Scientist: The target is the 50S ribosomal protein L7ae from Bacillota, and the site is a strand flanked by helices. How does a nanobody loop cover its greasy side chains while satisfying the polar backbone and charges around them?

The target sequence is MNKVTNLIQLAYRAGKVAKGDSLLVSIQKSQAKLVLVSSLCGQNRMKKIQDKCTYYNVPYIVVEPSVLDDVSYKKMSAIAIVDSGFAKAIIEKMKG

The starting nanobody is QVQLQESGGGLVQAGDSLRLSCAASGRTSSLYNMGWFRQAPGKEREFVAGIRLSDGSTHYADFVKGRFTISRDNVKNTVYLQMNSLKPEDTAVYYCAATKLRVSNPSVELYNYWGQGTQVTVSS

A model of the two together, with the target as the first chain:
Amino acid sequence: MNKVTNLIQLAYRAGKVAKGDSLLVSIQKSQAKLVLVSSLCGQNRMKKIQDKCTYYNVPYIVVEPSVLDDVSYKKMSAIAIVDSGFAKAIIEKMKG
Amino acid sequence: QVQLQESGGGLVQAGDSLRLSCAASGRTSSLYNMGWFRQAPGKEREFVAGIRLSDGSTHYADFVKGRFTISRDNVKNTVYLQMNSLKPEDTAVYYCAATKLRVSNPSVELYNYWGQGTQVTVSS
Repeated sequence: MNKVTNLIQLAYRAGKVAKGDSLLVSIQKSQAKLVLVSSLCGQNRMKKIQDKCTYYNVPYIVVEPSVLDDVSYKKMSAIAIVDSGFAKAIIEKMKG
Repeated sequence: QVQLQESGGGLVQAGDSLRLSCAASGRTSSLYNMGWFRQAPGKEREFVAGIRLSDGSTHYADFVKGRFTISRDNVKNTVYLQMNSLKPEDTAVYYCAATKLRVSNPSVELYNYWGQGTQVTVSS
């Protein structure tokens, strides 16, 4: 398990991850501080998320599926981190 | 590490053109995107143009409106910004930036590496 996934798991357990139907709402309500999308996410969903992130000035990164696969037992193709501390830590870890 | 060095800034008149260059050195094979940002006094740094290094696809801020063109020379690890029809509003420090992240939007916090900036001043 990579260190980025560990940080995402911590955010998930802390209740700081928006997913599914709440993902786009979190972007629109300025709750989302970072959006992560699997490279296997469907093109239409990826485009919709990307457009919202650009409009609301939310950082958006495409990740390999393995980054998201072990965050919870349910597979997630896209998530939003709704906490600035976790978002900054995840970005810095991904930057290296 | 990656180091970025900008050049080509200067003082010009409205309507003139300038070409900015950014030379990348170090571990450049890990980079995914390179691009240009700018910052006017008292304002936040804003995206200008970006280029994906794998396929050369480009992306521009709306204010560019076809006036600027980003391009690259993979042999020299150099990215260029051709700026035409310059306006006084384009006056800013222009920064070259690069990232290893697969970014889809031009958020400043997603870029790993930054040059020191080159001043572009456009007089009316």

Colleague: Its CDR3 loop lies along that strand and reaches the target's last helix. Every structure here is computed, and every binding outcome comes from a predicted interface rather than a measurement. Numbering runs sequentially along each chain, not by an antibody scheme, so residues from 100 upward are always the binder's.

Scientist: Arg102 pairs backbones with the target's Val62, rests against it and forms a salt bridge with Glu64. Which direction does predicted binding move with arginine 102 to glutamate?

Colleague: Downward, so the starting nanobody remains the working design. No reliable pose emerges, but an acid facing Glu64 probably turns attraction into repulsion.

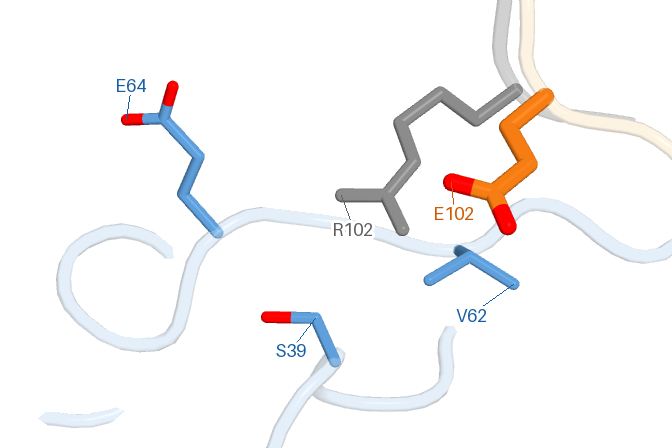
Arginine 102 to glutamate near Ser39, Val62 and Glu64, with the old side chain gray, the new one orange and target residues blue. Each close-up shows one of several predicted models, with close polar atoms joined by dashes; the text goes by what most predictions agree on, which may be fewer bonds.

Scientist: Lys100 hydrogen-bonds to the target's Lys95 backbone, Ser104 lies against Gln50 and Tyr60, and Glu109 contacts Pro59 and Lys95. Tell me if lysine 100 to glutamine, serine 104 to arginine and glutamate 109 to tyrosine together compromise predicted binding.

Colleague: Yes, severely. The binder's placement becomes uncertain, and the blame can't be assigned to any one change.

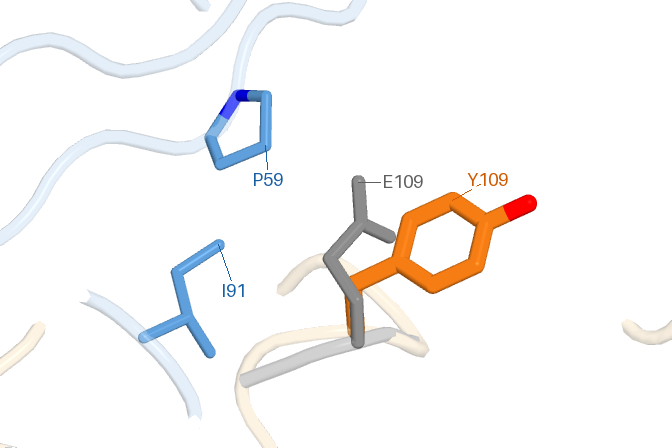
Glutamate 109 to tyrosine, overlaid on the earlier pose near Pro59 and Ile91.

Scientist: Back at Arg102, beside Val62 and Glu64, is complex formation predicted to be favoured or disfavoured by arginine 102 to methionine?

Colleague: Disfavoured, with no dependable pose. Methionine is long and flexible but uncharged, which suggests that greasy contact can't replace the salt bridge.

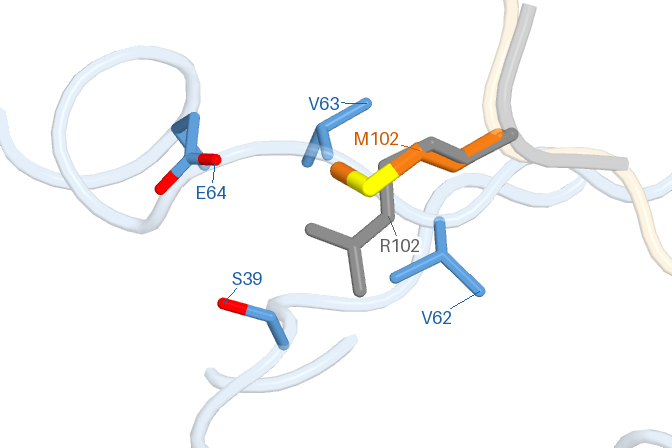
Arginine 102 to methionine near Ser39, Val62, Val63 and Glu64.

Scientist: Asn105 hydrogen-bonds to the target backbone at Val58 and Tyr60. Would asparagine 105 to threonine be a predicted gain or loss?

Colleague: Neither one, so asparagine stays. Threonine only grazes Cys53, Thr54, Val58, Pro59 and Tyr60. Those hydrogen bonds look dispensable, perhaps because bonding to water is nearly as good.

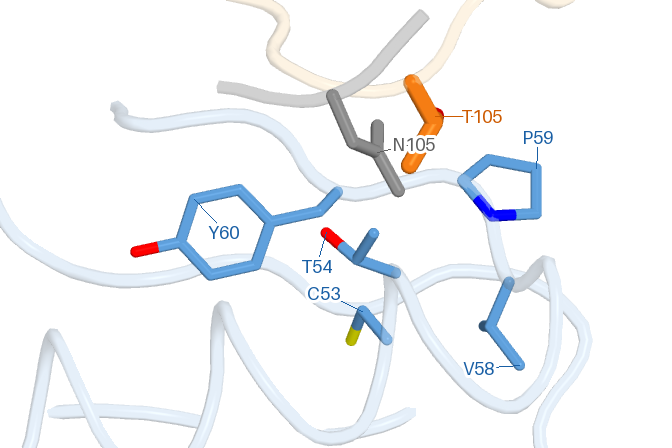
Asparagine 105 to threonine among Cys53, Thr54, Val58, Pro59 and Tyr60.

Scientist: Glu109 leans on Pro59, and its backbone bonds to Lys95. What's the predicted verdict on glutamate 109 to serine?

Colleague: Indifferent: no real change, and glutamate stays. Serine gives up the Pro59 contact but keeps the backbone bond, so the main chain may be what matters here.

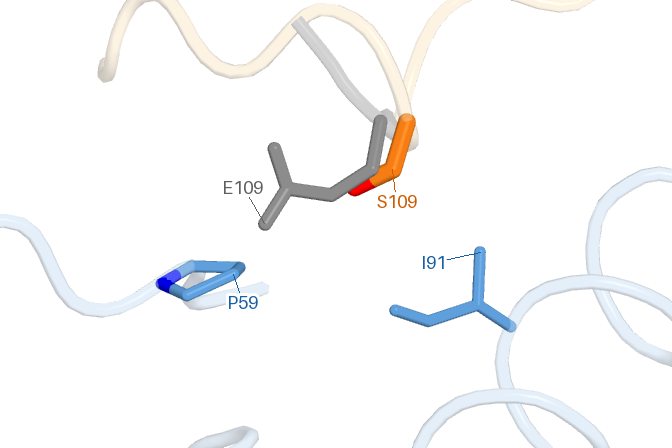
Glutamate 109 to serine near Pro59 and Ile91.

Scientist: Leu110 nestles against Pro59, Ile61 and Ile91, while Arg102 and Asn105 hold the strand. Is a design with arginine 102 to leucine, asparagine 105 to aspartate and leucine 110 to tyrosine predicted to bind more strongly?

Colleague: No, it appears to bind far more weakly, and has no trustworthy pose. Losing the salt bridge probably contributes, though the changes aren't separated.

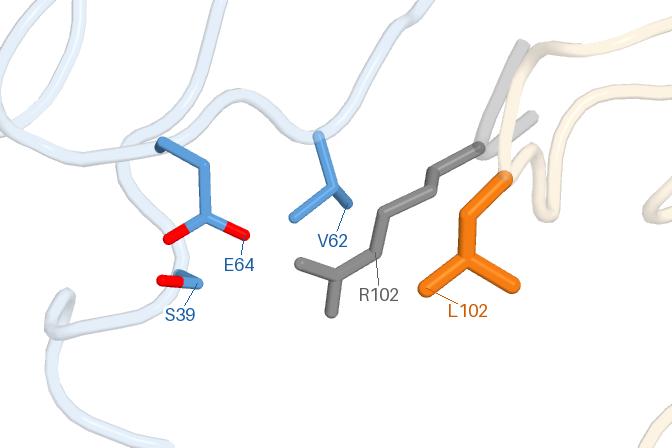
Arginine 102 to leucine, overlaid on the earlier pose near Ser39, Val62 and Glu64.

Scientist: Given Arg102's backbone pairing with Val62, which way does predicted binding move with arginine 102 to proline?

Colleague: Downward, and the pose is unresolved. Proline lacks a backbone NH, which could hinder pairing, but the missing positive charge is what it shares with glutamate and methionine.

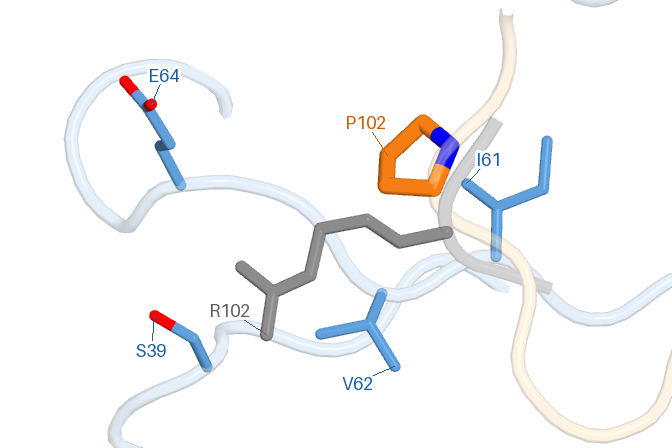
Arginine 102 to proline near Ser39, Ile61, Val62 and Glu64.

Scientist: The binder's Ser57, in CDR2, has no steady contact, Lys100 bonds to Lys95, and Val103 brushes Tyr60. Tell me if serine 57 to aspartate, lysine 100 to arginine and valine 103 to isoleucine compromise predicted binding.

Colleague: They don't; they strengthen it, and all three enter the working design. The binder's Asp57 still has no steady contact, Arg100 skims Met94, Lys95 and Gly96, and Ile103 brushes Tyr60 and Ile61. Such light contacts don't explain the gain or single out its source.

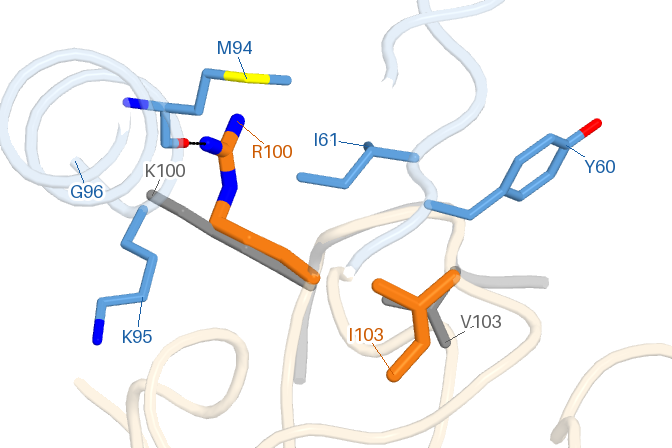
Lysine 100 to arginine and valine 103 to isoleucine near Tyr60, Ile61, Met94, Lys95 and Gly96.

Scientist: Leu101 sits against Ile61, Met94 and Lys95, Leu110 against Pro59, Ile61 and Ile91, and Asn112 bonds to the Lys95 backbone. Do the predictions favour or disfavour complex formation with leucine 101 to phenylalanine, leucine 110 to phenylalanine and asparagine 112 to serine?

Colleague: They strongly disfavour it, and settle on no pose. The rings may crowd the hydrophobic patch, or serine may fall short of Lys95.

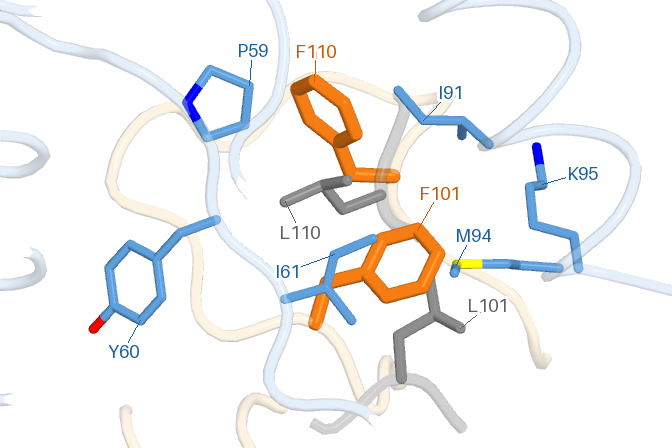
Leucines 101 and 110 to phenylalanine near Pro59, Tyr60, Ile61, Ile91, Met94 and Lys95.

Scientist: Arg100 only skims Met94, Lys95 and Gly96. Would arginine 100 to tyrosine be a predicted gain or loss?

Colleague: A large loss. Tyrosine finds no steady contact, and Leu101 slips off Lys95. A flexible, positive side chain may suit the target's nearby C-terminal carboxylate better than a stiff ring.

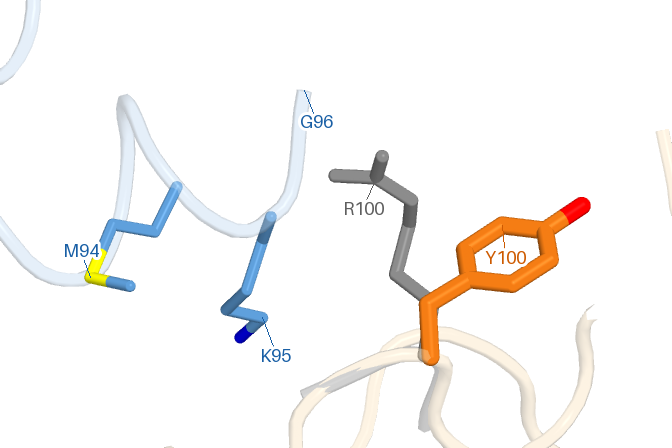
Arginine 100 to tyrosine near Met94, Lys95 and Gly96.

Scientist: Arg100 lies by the target's end, Leu101 covers Ile61 and Met94, and Glu109's backbone bonds to Lys95. What's the predicted verdict on arginine 100 to lysine, leucine 101 to glutamate and glutamate 109 to asparagine?

Colleague: Unfavourable: much weaker binding, without a credible pose. Burying a charge in the hydrophobic patch is a plausible cause, but it isn't isolated.

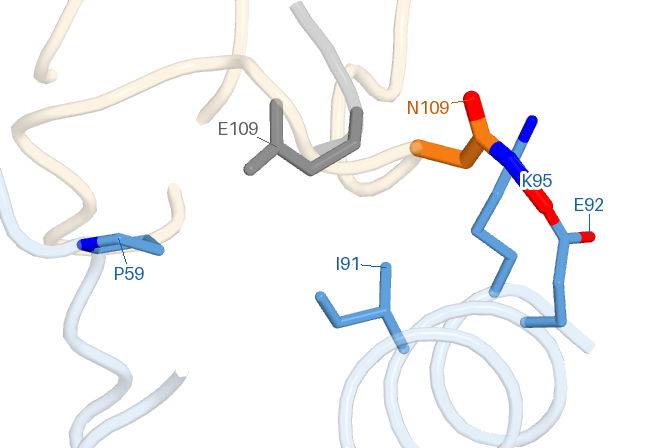
Glutamate 109 to asparagine near Pro59, Ile91, Glu92 and Lys95.

Scientist: Ser104 rests against Gln50 and Tyr60. Is the serine 104 to glutamine design predicted to bind more strongly?

Colleague: Yes, it appears to, and it becomes the working design. The backbone of Gln104 bonds to Gln50 and pairs with Tyr60's backbone, while the residue lies against Tyr60 and Val62. Ser107 and Glu109 also regain contact with Pro59. The longer side chain probably seats the loop more closely along the strand.

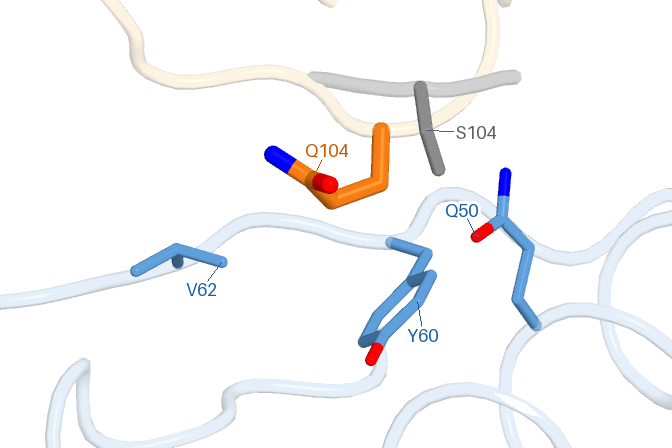
Serine 104 to glutamine near Gln50, Tyr60 and Val62.

Scientist: Ser107 sits against Pro59. Which direction does predicted binding move with serine 107 to proline?

Colleague: Sharply downward, with no convincing pose. Proline restricts the backbone and removes its NH, which may distort this turn of the loop.

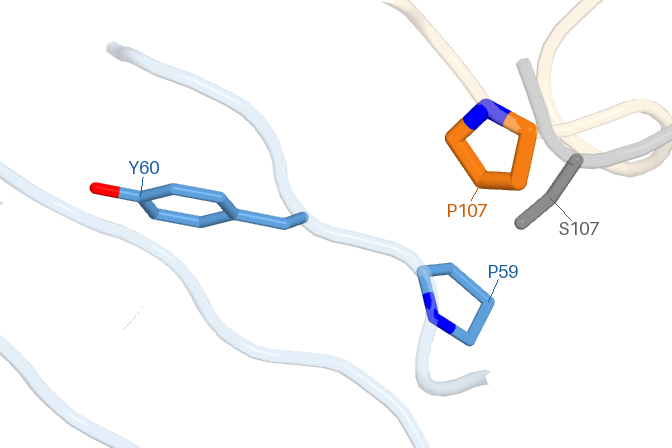
Serine 107 to proline, overlaid on the earlier pose near Pro59 and Tyr60.

Scientist: Leu101 covers the hydrophobic patch, Arg102 pairs with Glu64, and Tyr111's backbone bonds to Lys95. Tell me if leucine 101 to aspartate, arginine 102 to glutamate and tyrosine 111 to phenylalanine compromise predicted binding.

Colleague: Yes, heavily, leaving the pose in doubt. Glu102 is already unfavourable alone, and an acid against Ile61 and Met94 may add to the cost. The effect of Phe111 can't be separated.

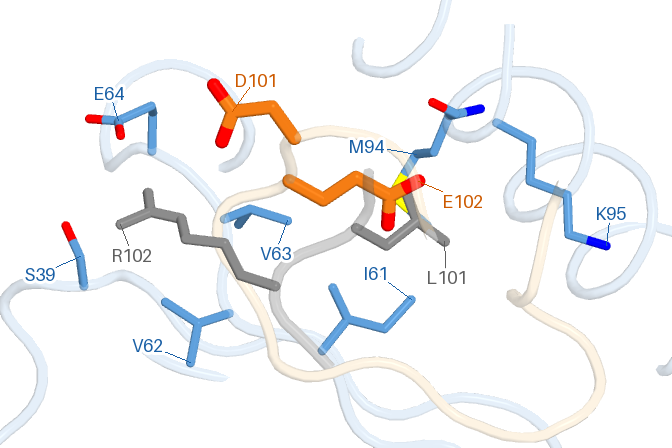
Arginine 102 to glutamate and leucine 101 to aspartate, overlaid on the earlier pose near Ile61, Val62, Glu64, Met94 and Lys95.

Scientist: Asn112 lies against Lys95 and hydrogen-bonds to its backbone. Is complex formation predicted to be favoured or disfavoured by asparagine 112 to glycine?

Colleague: Disfavoured. Glycine hardly reaches Lys95, and Gln104 trades its Gln50 hydrogen bond for simple contact. Removing the amide probably loosens this end of the loop.

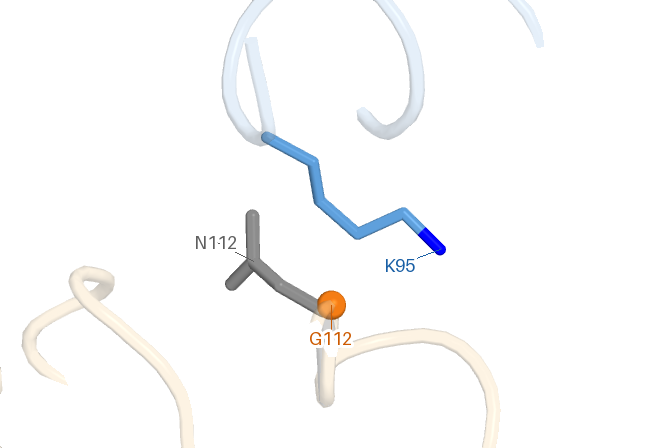
Asparagine 112 to glycine beside Lys95.

Scientist: Tyr111 bonds to Lys95 through its own backbone. Would tyrosine 111 to leucine be a predicted gain or loss?

Colleague: A large loss. That bond survives, yet Gln104 loses its bonds to Gln50 and Tyr60 and its contact with Val62. The ring likely braces the loop from within the nanobody.

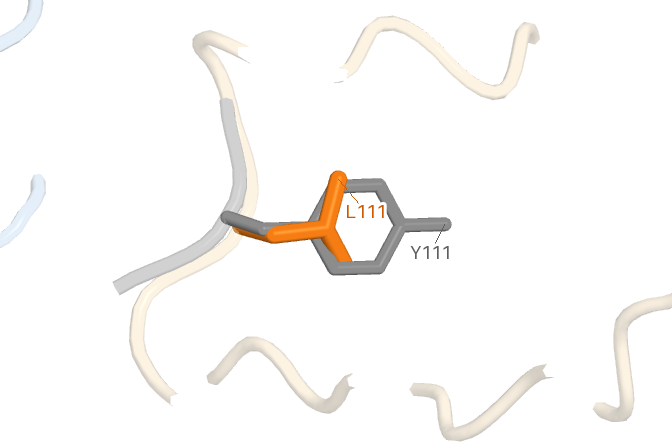
Tyrosine 111 to leucine, with no target residue close enough to draw.

Scientist: With Asn112 bonded to the Lys95 backbone, what's the predicted verdict on asparagine 112 to leucine?

Colleague: Unfavourable: far weaker binding, and no firm pose. Leucine is similar in size but its side chain can't hydrogen-bond, so it may leave the target's backbone covered without a partner.

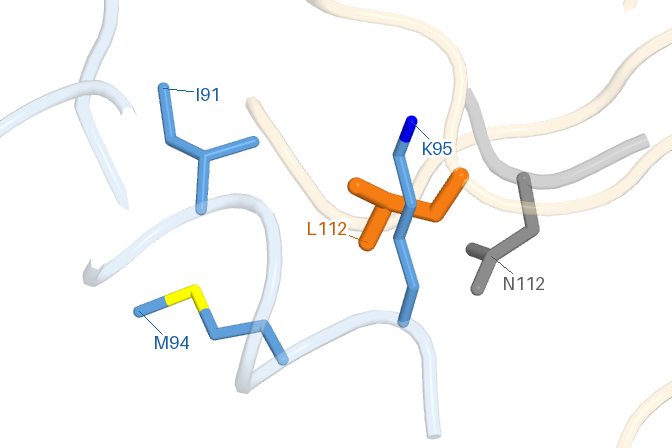
Asparagine 112 to leucine near Ile91, Met94 and Lys95.

Scientist: At that same contact between Asn112 and Lys95, is the asparagine 112 to glutamine design predicted to bind more strongly?

Colleague: Yes, it appears to, and the change is kept. Glutamine preserves both the hydrogen bond and the contact with Lys95, although Leu101 comes off that lysine. Extra reach may ease the amide's geometry, but the contacts alone don't explain the gain.

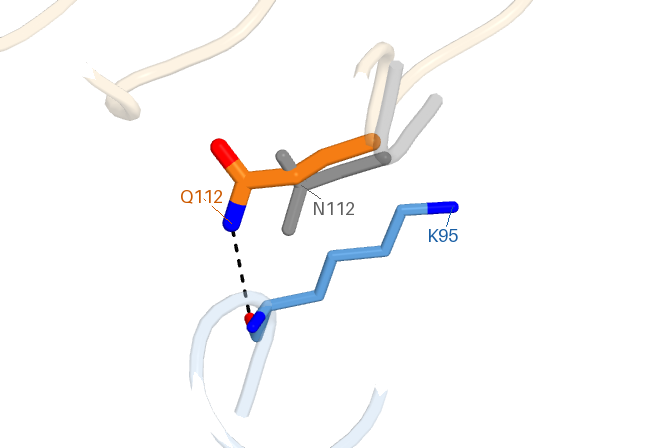
Asparagine 112 to glutamine beside Lys95.

Scientist: Which design comes out best overall?

Colleague: That one, with the binder's Asp57, Arg100, Ile103, Gln104 and Gln112. It is predicted to bind far better than the start, with a confidently modelled interface.

Its sequence is QVQLQESGGGLVQAGDSLRLSCAASGRTSSLYNMGWFRQAPGKEREFVAGIRLSDGDTHYADFVKGRFTISRDNVKNTVYLQMNSLKPEDTAVYYCAATRLRIQNPSVELYQYWGQGTQVTVSS

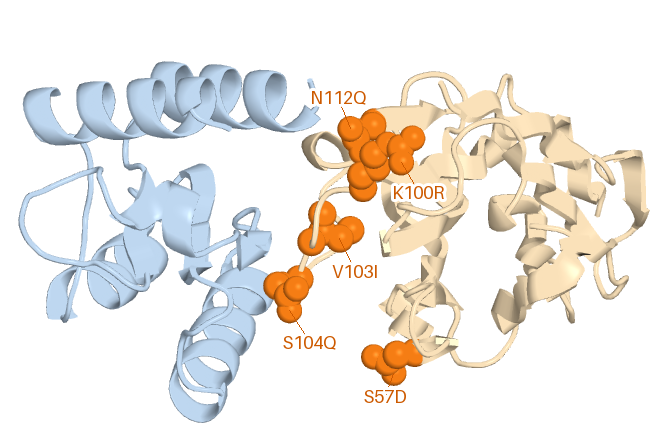
The final complex, with the target pale blue, the binder pale orange and side chains that differ from the start as orange spheres.

Scientist: So what does this target want from a binder?

Colleague: The predictions favour a CDR3 that pairs backbones with the target's Tyr60 and Val62, with arginine at 102 facing Glu64 and glutamine at 104 lying over the strand. Leucines at 101 and 110 cover the patch around Ile61, though their replacements appear only alongside other changes. Near Lys95, the preference is for an amide at 112, ideally glutamine, and arginine over tyrosine at 100. Tyr111 seems to hold the loop in shape, while 105 tolerates threonine and 109 tolerates serine.

The predictions argue against losing the positive charge at 102, proline at 107, leucine at 111, and glycine or leucine at 112. Less certainly, they discourage acids at 101 and aromatic rings on the hydrophobic patch.